The target is a protein from Blastopirellula that contains a D-isomer specific 2-hydroxyacid dehydrogenase catalytic domain. Its binding site combines two helical patches with neighboring loops and strands, and the binder is a 63-residue minibinder.

Target sequence: MKIVYFTRDLLFPSKAQHAARMGGVTLQLVGSPQQCADAVDDDTHRVVVDLGSTSEPLADLAAALLAKKPELDLIAYGPHVQTDRLADAKSAGFRTMSNGQVHSGMNVVFGE

Starting binder: SIAELWREANEAAREDPRVGERLGSERMQGKLRALASWAERHPEHLPEVITAFRRMIELARRQ

A model of the two together, with the target as the first chain:
Amino acid sequence: MKIVYFTRDLLFPSKAQHAARMGGVTLQLVGSPQQCADAVDDDTHRVVVDLGSTSEPLADLAAALLAKKPELDLIAYGPHVQTDRLADAKSAGFRTMSNGQVHSGMNVVFGE
Amino acid sequence: SIAELWREANEAAREDPRVGERLGSERMQGKLRALASWAERHPEHLPEVITAFRRMIELARRQ
Repeated sequence: MKIVYFTRDLLFPSKAQHAARMGGVTLQLVGSPQQCADAVDDDTHRVVVDLGSTSEPLADLAAALLAKKPELDLIAYGPHVQTDRLADAKSAGFRTMSNGQVHSGMNVVFGE
Repeated sequence: SIAELWREANEAAREDPRVGERLGSERMQGKLRALASWAERHPEHLPEVITAFRRMIELARRQ
């Protein structure tokens, strides 16, 4: 079972990797939309996008991911004040979370 | 075509109210609209979109 994690943050991924290890999940870090789409395979059940450290448009990314595997659980998270960015992610097919929600639910987001 | 895919979704929803509830959920509608919009912006991706859209209808039927 694999989660693909699109982030450019340098520090937080170590906490996400720990949560993934505790849950027996393979966490693959990617740094671009193309790497994100390329990483999705039959073992991938979730893609998590860090809106706080990325700025790319989400509509084409979400569509490319869903075209590869429509069953994917798509999560986008970021600062709660970035309301337009979060709304764009929701419109693109992501369920959205605040940074705080991810931090409180690390084991669920990255470990299940 | 995209219009045909939406007709397929509507027909599946008419045949079974449970399928209609699943396809009509906010999450599922977001995904279906994302796929449809992508094919409209990038017609070269239409074959992939057709496959994924129909897969989502099938997933809704199997619930």

On the target, an alanine-rich helix runs from Ala59 to Ala67, followed by a loop carrying Pro70 and Glu71, with the stretch from Lys90 to Arg95 alongside. The binder faces this surface with helices 3 and 4. All structures here are predicted, and every verdict on binding is computed from them rather than measured. Changes are always made to the binder, and the running best begins as the starting design.

## Round 1

What happens when Trp38 goes to Ile and Leu59 to Arg?

Result: The variant ranks lower than the running best. Trp38, in helix 3, had covered target Asp60, Ala63, Ala64 and Ala67, while Leu59, in helix 4, lay against target Glu71. The new complex cannot be placed reliably. Losing the broad ring is a plausible cause, but either change could be responsible.

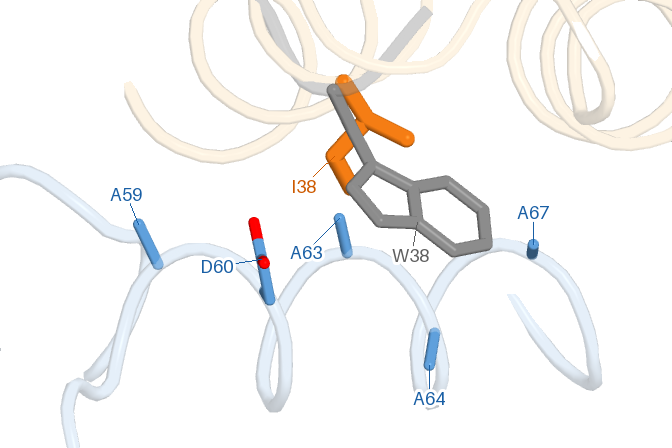
Trp38 to Ile, overlaid on the earlier pose near target Asp60, Ala63, Ala64 and Ala67, with the old side chain gray, the new one orange and target residues blue. The close-ups each come from a single predicted structure, whose polar contacts are dashed; a bond that most other predictions lack is treated as absent in the text.

## Round 2

How does Leu35 to Phe fare?

Result: It is predicted to bind worse. Leu35, in helix 3, had rested on target Leu66 and Ala67, and with Phe no dependable pose emerges. Both side chains are hydrophobic, so shape is the likely problem.

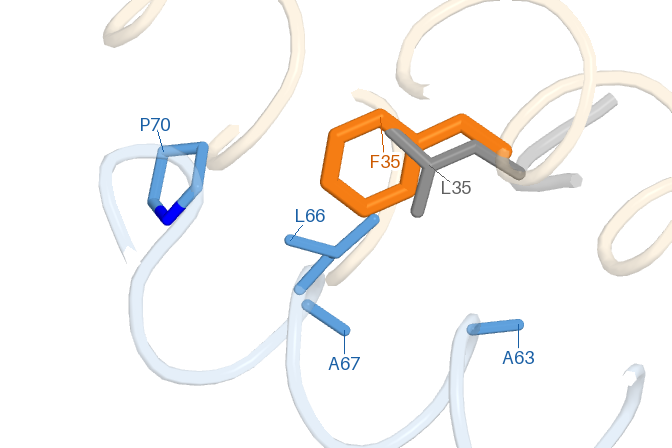
Leu35 to Phe beside target Ala63, Leu66, Ala67 and Pro70.

## Round 3

What follows from Arg41 to Lys with Leu59 to Asp?

Result: The ranking is about the same. Lys41, in helix 3, keeps the salt bridge to target Asp60. Asp59 replaces packing against target Glu71 with a nearby like charge, and binder Lys31 loses its hydrogen bond to the backbone of target Leu72. Opposing effects could be cancelling.

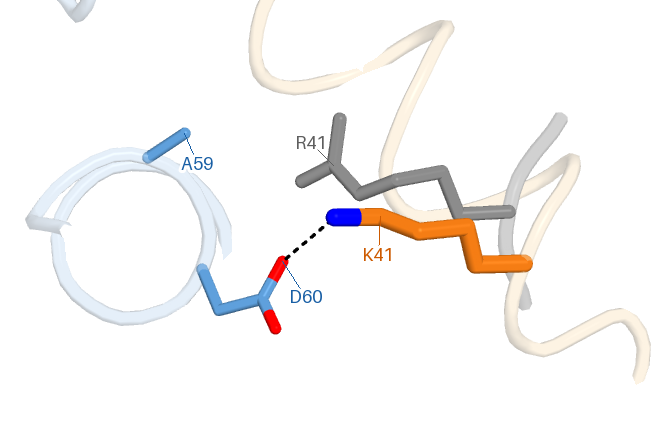
Arg41 to Lys near target Ala59 and Asp60.

## Round 4

What does Ala52 to Arg do?

Result: It is a poorer predicted binder. Ala52, in helix 4, had sat against target Ala67, and the variant's placement is uncertain. Two alanines in contact probably leave little room for a long, charged side chain.

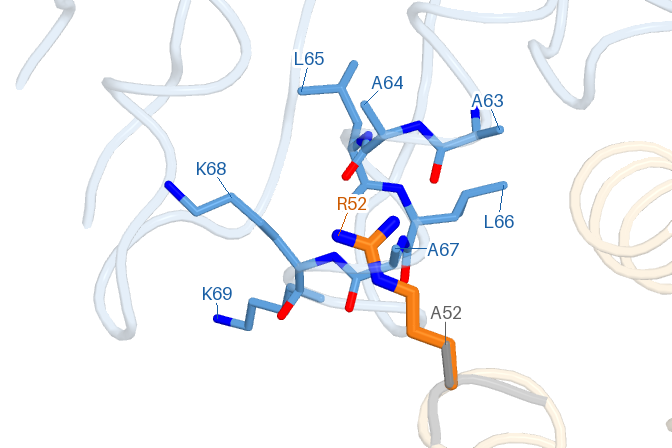
Ala52 to Arg, overlaid on the earlier pose beside target Ala63 through Lys69.

## Round 5

How does Arg41 to Leu compare with the running best?

Result: Predicted binding is essentially unchanged. Leu41 gives up the salt bridge to target Asp60 and finds no lasting contact. Binder Arg27 gains packing on target Gly93, while binder Lys31 loses its backbone hydrogen bond. The arginine's bridge appears dispensable here.

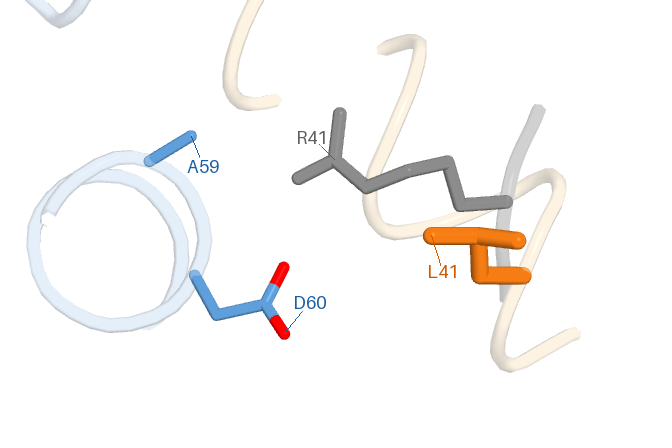
Arg41 to Leu near target Ala59 and Asp60.

## Round 6

What comes of Ala34 to Leu and Arg55 to Trp?

Result: The pair ranks roughly level with the running best. In helix 3, residue 34 exchanges target Ala92 for Ala59, Ala62 and Ala63. In helix 4, Trp55 still lies on target Pro70, but meets Glu71 through a hydrogen bond instead of a salt bridge. Binder Glu26 loses its bridge to target Lys90, and binder Lys31 its backbone bond, perhaps offsetting the added packing.

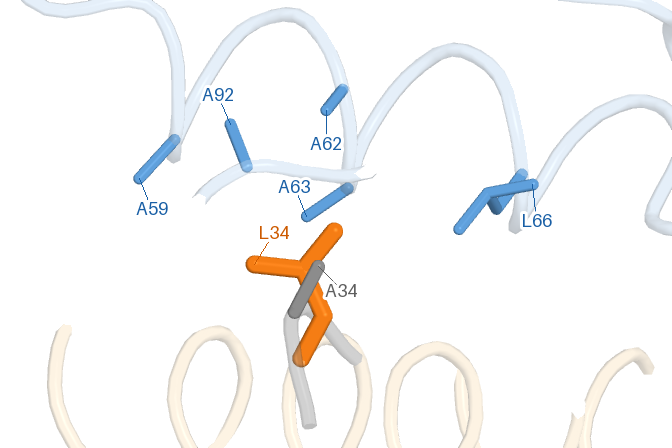
Ala34 to Leu among target Ala59, Ala62, Ala63, Leu66 and Ala92.

## Round 7

What is the effect of Lys31 to Ile with His42 to Tyr?

Result: The design underperforms in silico. Lys31, in helix 3, had touched target Leu66 and bonded to the Leu72 backbone, while His42, in a loop, hydrogen-bonded to target Asp60. No trustworthy arrangement is found for the variant. Ile has no side-chain donor and Tyr is bulkier than His, but their effects cannot be separated.

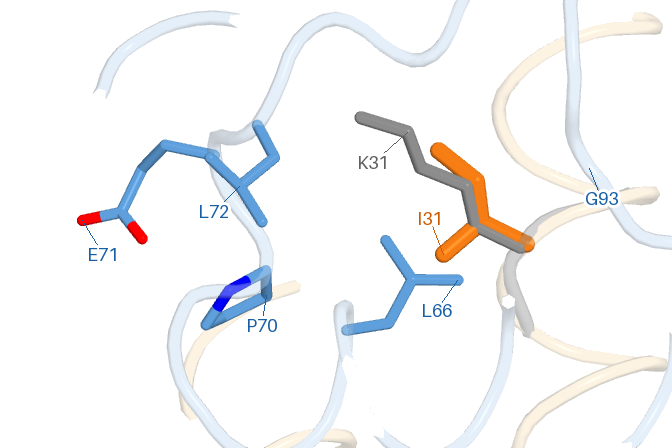
Lys31 to Ile, overlaid on the earlier pose near target Leu66, Leu72 and Gly93.

## Round 8

Where do Glu26 to Asp and Ala52 to Glu leave the design?

Result: Together they are predicted to weaken binding. Glu26, in helix 3, had paired with target Lys90, and Ala52 with target Ala67; the new pose is unresolved. Asp has less reach, and Glu may crowd position 52, as Arg seemed to.

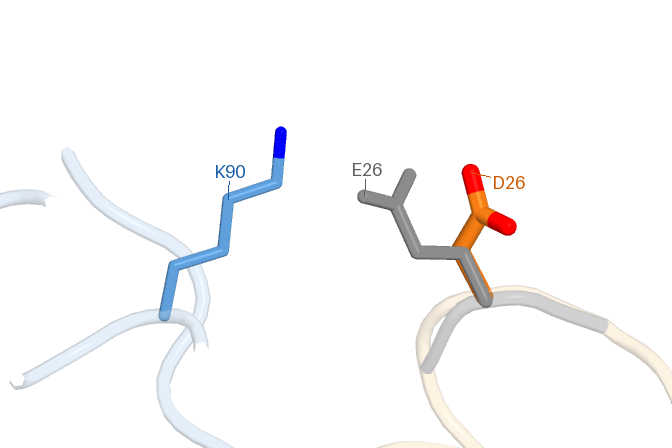
Glu26 to Asp, overlaid on the earlier pose near target Lys90.

## Round 9

What happens with Glu48 to Tyr?

Result: The ranking scarcely moves. Either side chain at this helix 4 position only grazes target Ala67, so the ring seems to find little extra surface.

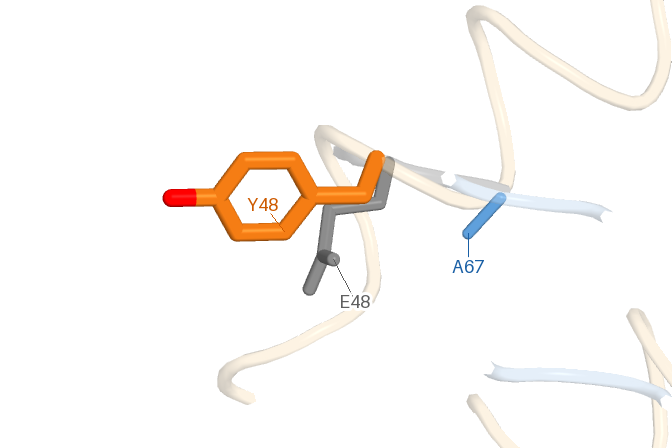
Glu48 to Tyr near target Ala67.

## Round 10

How does Arg41 to Lys fare alone?

Result: It ranks far higher and becomes the running best. The salt bridge to target Asp60 persists, binder Arg27 gains packing on target Gly93, and binder Lys31 loses its bond to target Leu72. Leu41 brought those same two shifts without a benefit, so Lys may simply bridge with better geometry than Arg, though the contacts do not explain so large a gain. Round 3 differed only by Asp59, whose repulsion from target Glu71 and lost packing probably erased the advantage.

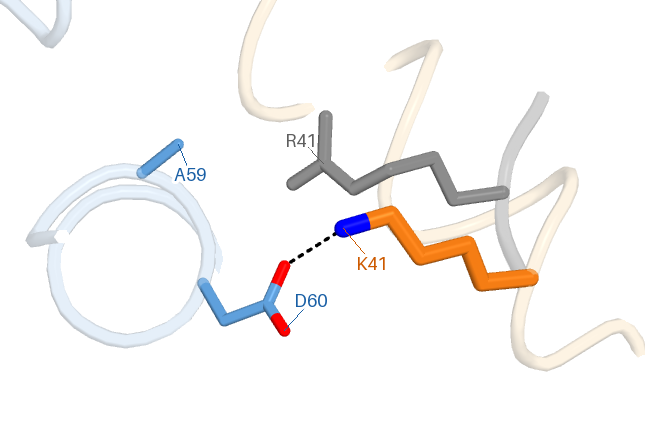
Arg41 to Lys beside target Ala59 and Asp60.

## Round 11

With Lys41 in place, what do Glu26 to Lys and Arg55 to His do?

Result: The variant is predicted to bind far worse. Glu26 had touched target Lys90, and Arg55 had lain on target Pro70 while bridging to Glu71. The complex no longer settles convincingly. Lys26 could repel the target lysine, and the shorter, mostly neutral His is a doubtful partner for a glutamate.

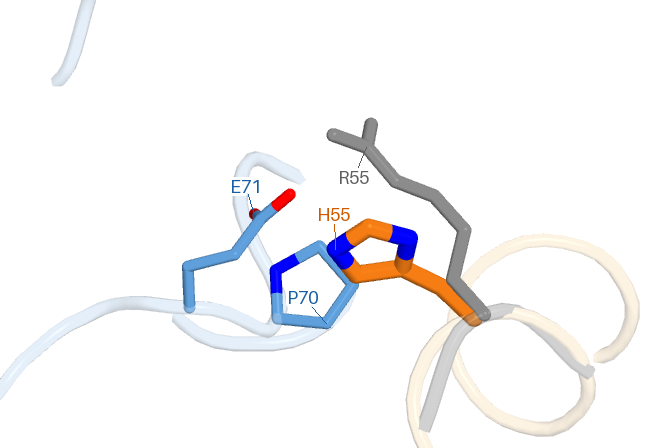
Arg55 to His, overlaid on the earlier pose near target Pro70 and Glu71.

## Round 12

What follows from Glu15 to Arg and Trp38 to Tyr?

Result: This design ranks far lower. Glu15, in helix 1, had no regular target contact, whereas Trp38 spanned target Asp60, Ala63, Ala64 and Ala67. The variant has no reliable pose. Suspicion falls on the smaller ring, although the distant charge reversal may contribute.

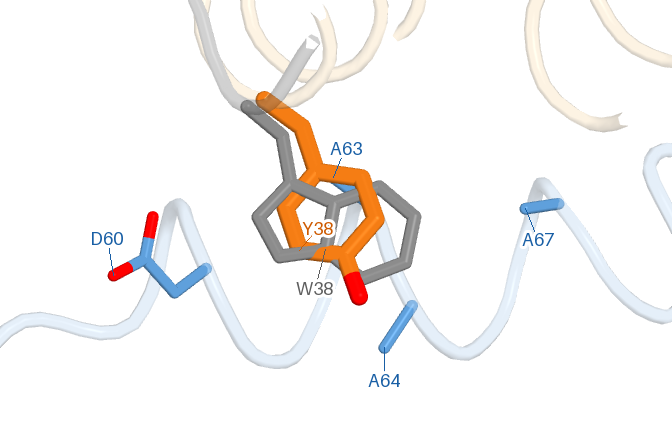
Trp38 to Tyr beside target Asp60, Ala63, Ala64 and Ala67.

## Round 13

How do Leu35 to Phe and Ala52 to Leu fare together?

Result: They make a far poorer predicted binder. Leu35 had nestled against target Ala63, Leu66 and Ala67, with Ala52 also on Ala67, and the new docking is uncertain. Both changes add bulk around one target alanine, suggesting crowding, but Phe35 was already unfavorable alone.

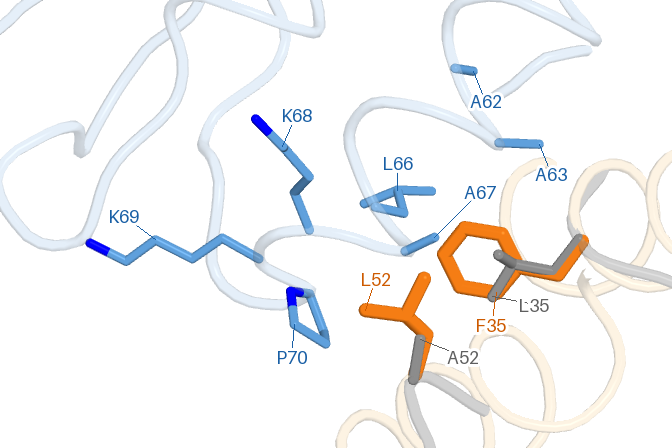
Leu35 to Phe and Ala52 to Leu, overlaid on the earlier pose near target Ala63, Leu66, Ala67 and Pro70.

## Round 14

What does Arg55 to Val do?

Result: It is predicted to weaken binding. Val55 keeps contact with target Pro70, which binder Ala52 now also touches, but the salt bridge to target Glu71 disappears. Packing alone apparently cannot replace that polar link, which Trp55 had retained as a hydrogen bond.

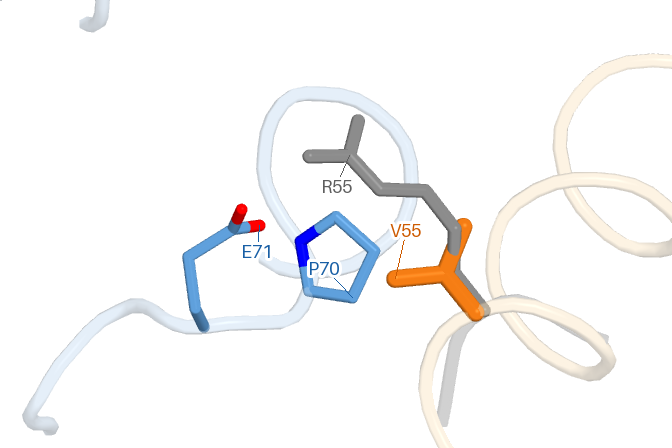
Arg55 to Val beside target Pro70 and Glu71.

## Round 15

What is the effect of Arg27 to Ala with Leu35 to Ile?

Result: The pair underperforms by a wide margin in silico. Arg27, in helix 3, had lain along target Gly93 and Arg95, and Leu35 against target Ala63, Leu66 and Ala67. No credible pose remains. Ala lacks arginine's reach and Ile branches closer to the backbone than Leu, so either could spoil the fit.

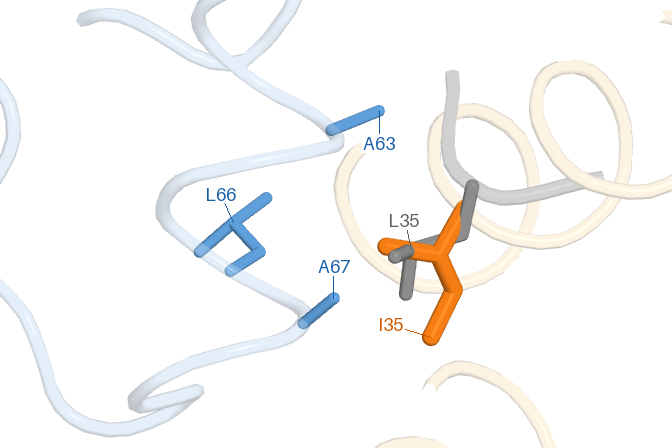
Leu35 to Ile beside target Ala63, Leu66 and Ala67.

## Round 16

What comes of Arg55 to Gln and Leu59 to Val?

Result: The variant ranks far below the running best. Gln55 stays on target Pro70 but loses the bridge to Glu71. Leu59 had touched both of those residues, while the shorter Val holds neither. The combined losses probably loosen helix 4 from the target loop.

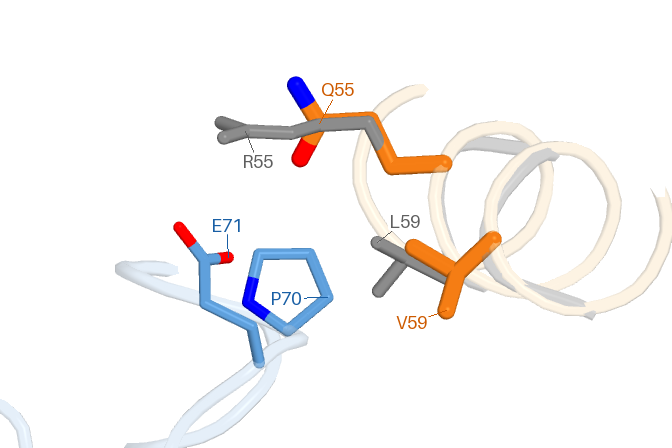
Arg55 to Gln and Leu59 to Val near target Pro70 and Glu71.

## Round 17

How do Met28 to Thr and Lys31 to Gln compare?

Result: The design is predicted to bind far better, and both changes enter the running best. Gln31 preserves the lysine's packing on target Leu66 and Gly93 and adds a hydrogen bond to the Gly93 backbone. A neutral amide can bond there without burying a charge, a plausible source of the gain. Residue 28, also in helix 3, makes no sustained target contact before or after, though an indirect contribution remains possible.

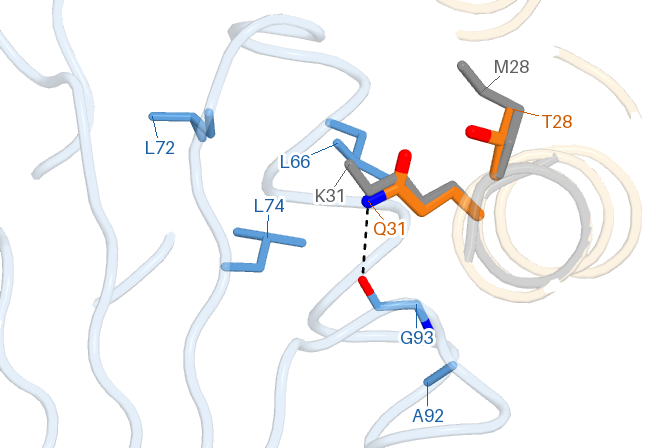
Lys31 to Gln and Met28 to Thr, with target Leu66, Leu72, Leu74, Ala92 and Gly93.

## Round 18

What happens when Glu26 goes to Trp and Arg55 to Asn?

Result: Predicted binding is far weaker. Trp26 merely leans on target Lys90, where Glu formed a salt bridge. Asn55 keeps target Pro70 but loses the bridge to Glu71, and binder Glu48 slips off target Ala67. The lost charge pairs are likely causes, in unknown proportions.

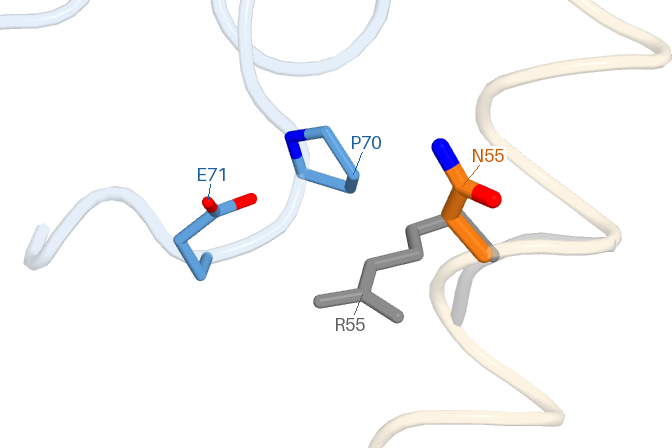
Arg55 to Asn beside target Pro70 and Glu71.

## Round 19

What do Asn10 to Glu and Arg18 to Gln do?

Result: The variant outperforms the running best in silico and replaces it. These positions, in helices 1 and 2, make no consistent target contact in either design, so the contacts offer no explanation. The more negative net charge or an effect on the binder's fold might be involved.

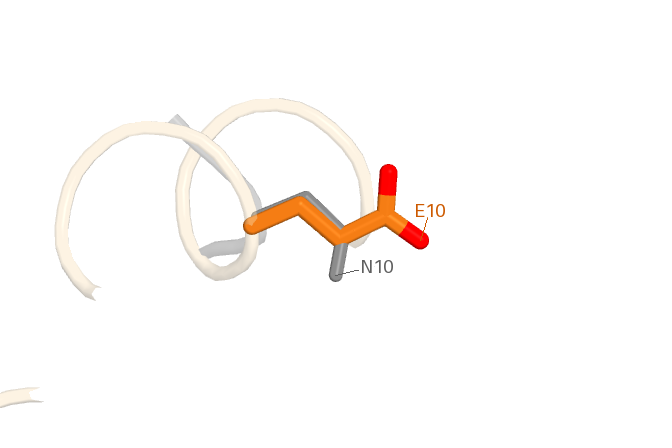
Asn10 to Glu, with no target residue close enough to be drawn.

## The resulting design

The overall best carries Asn10 to Glu, Arg18 to Gln, Met28 to Thr, Lys31 to Gln and Arg41 to Lys. It ranks far higher than the start, and its interface is predicted with confidence.

Final binder: SIAELWREAEEAAREDPQVGERLGSERTQGQLRALASWAEKHPEHLPEVITAFRRMIELARRQ

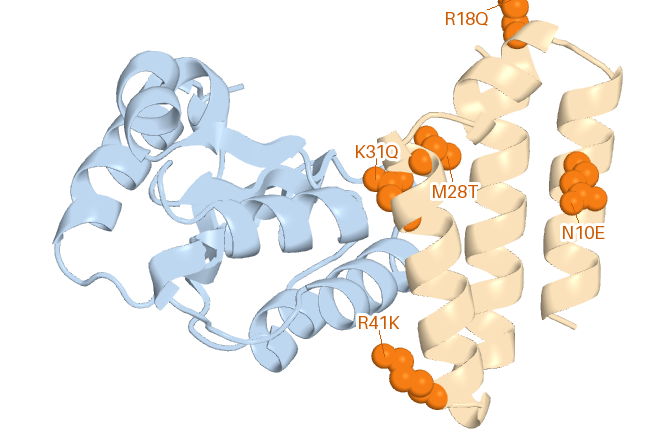
The whole final complex, with the target pale blue, the binder pale orange and side chains that differ from the start as orange spheres.

## What this target wants

The predictions favor a close hydrophobic fit on the target's alanine-rich helix: a broad Trp at binder position 38, Leu at 35 and a small Ala at 52. Every variant that altered one of these ranked lower, although only Phe35 and Arg52 were tested alone. Binder positions 34 and 48 appear more tolerant.

Around that core, they favor binder Lys41 paired with target Asp60, and binder Gln31, introduced alongside Thr28, bonding to the target Gly93 backbone. Binder Arg27 lies along target Gly93 and Arg95. At the target's Pro70 and Glu71, the preferred arrangement is a long side chain at binder 55, such as Arg, that both packs and makes a polar link, supported by Leu59.

The predictions discourage extra bulk near target Ala67, a smaller side chain at binder 38, an acid at binder 59, and anything at binder 55 that gives up the link to target Glu71.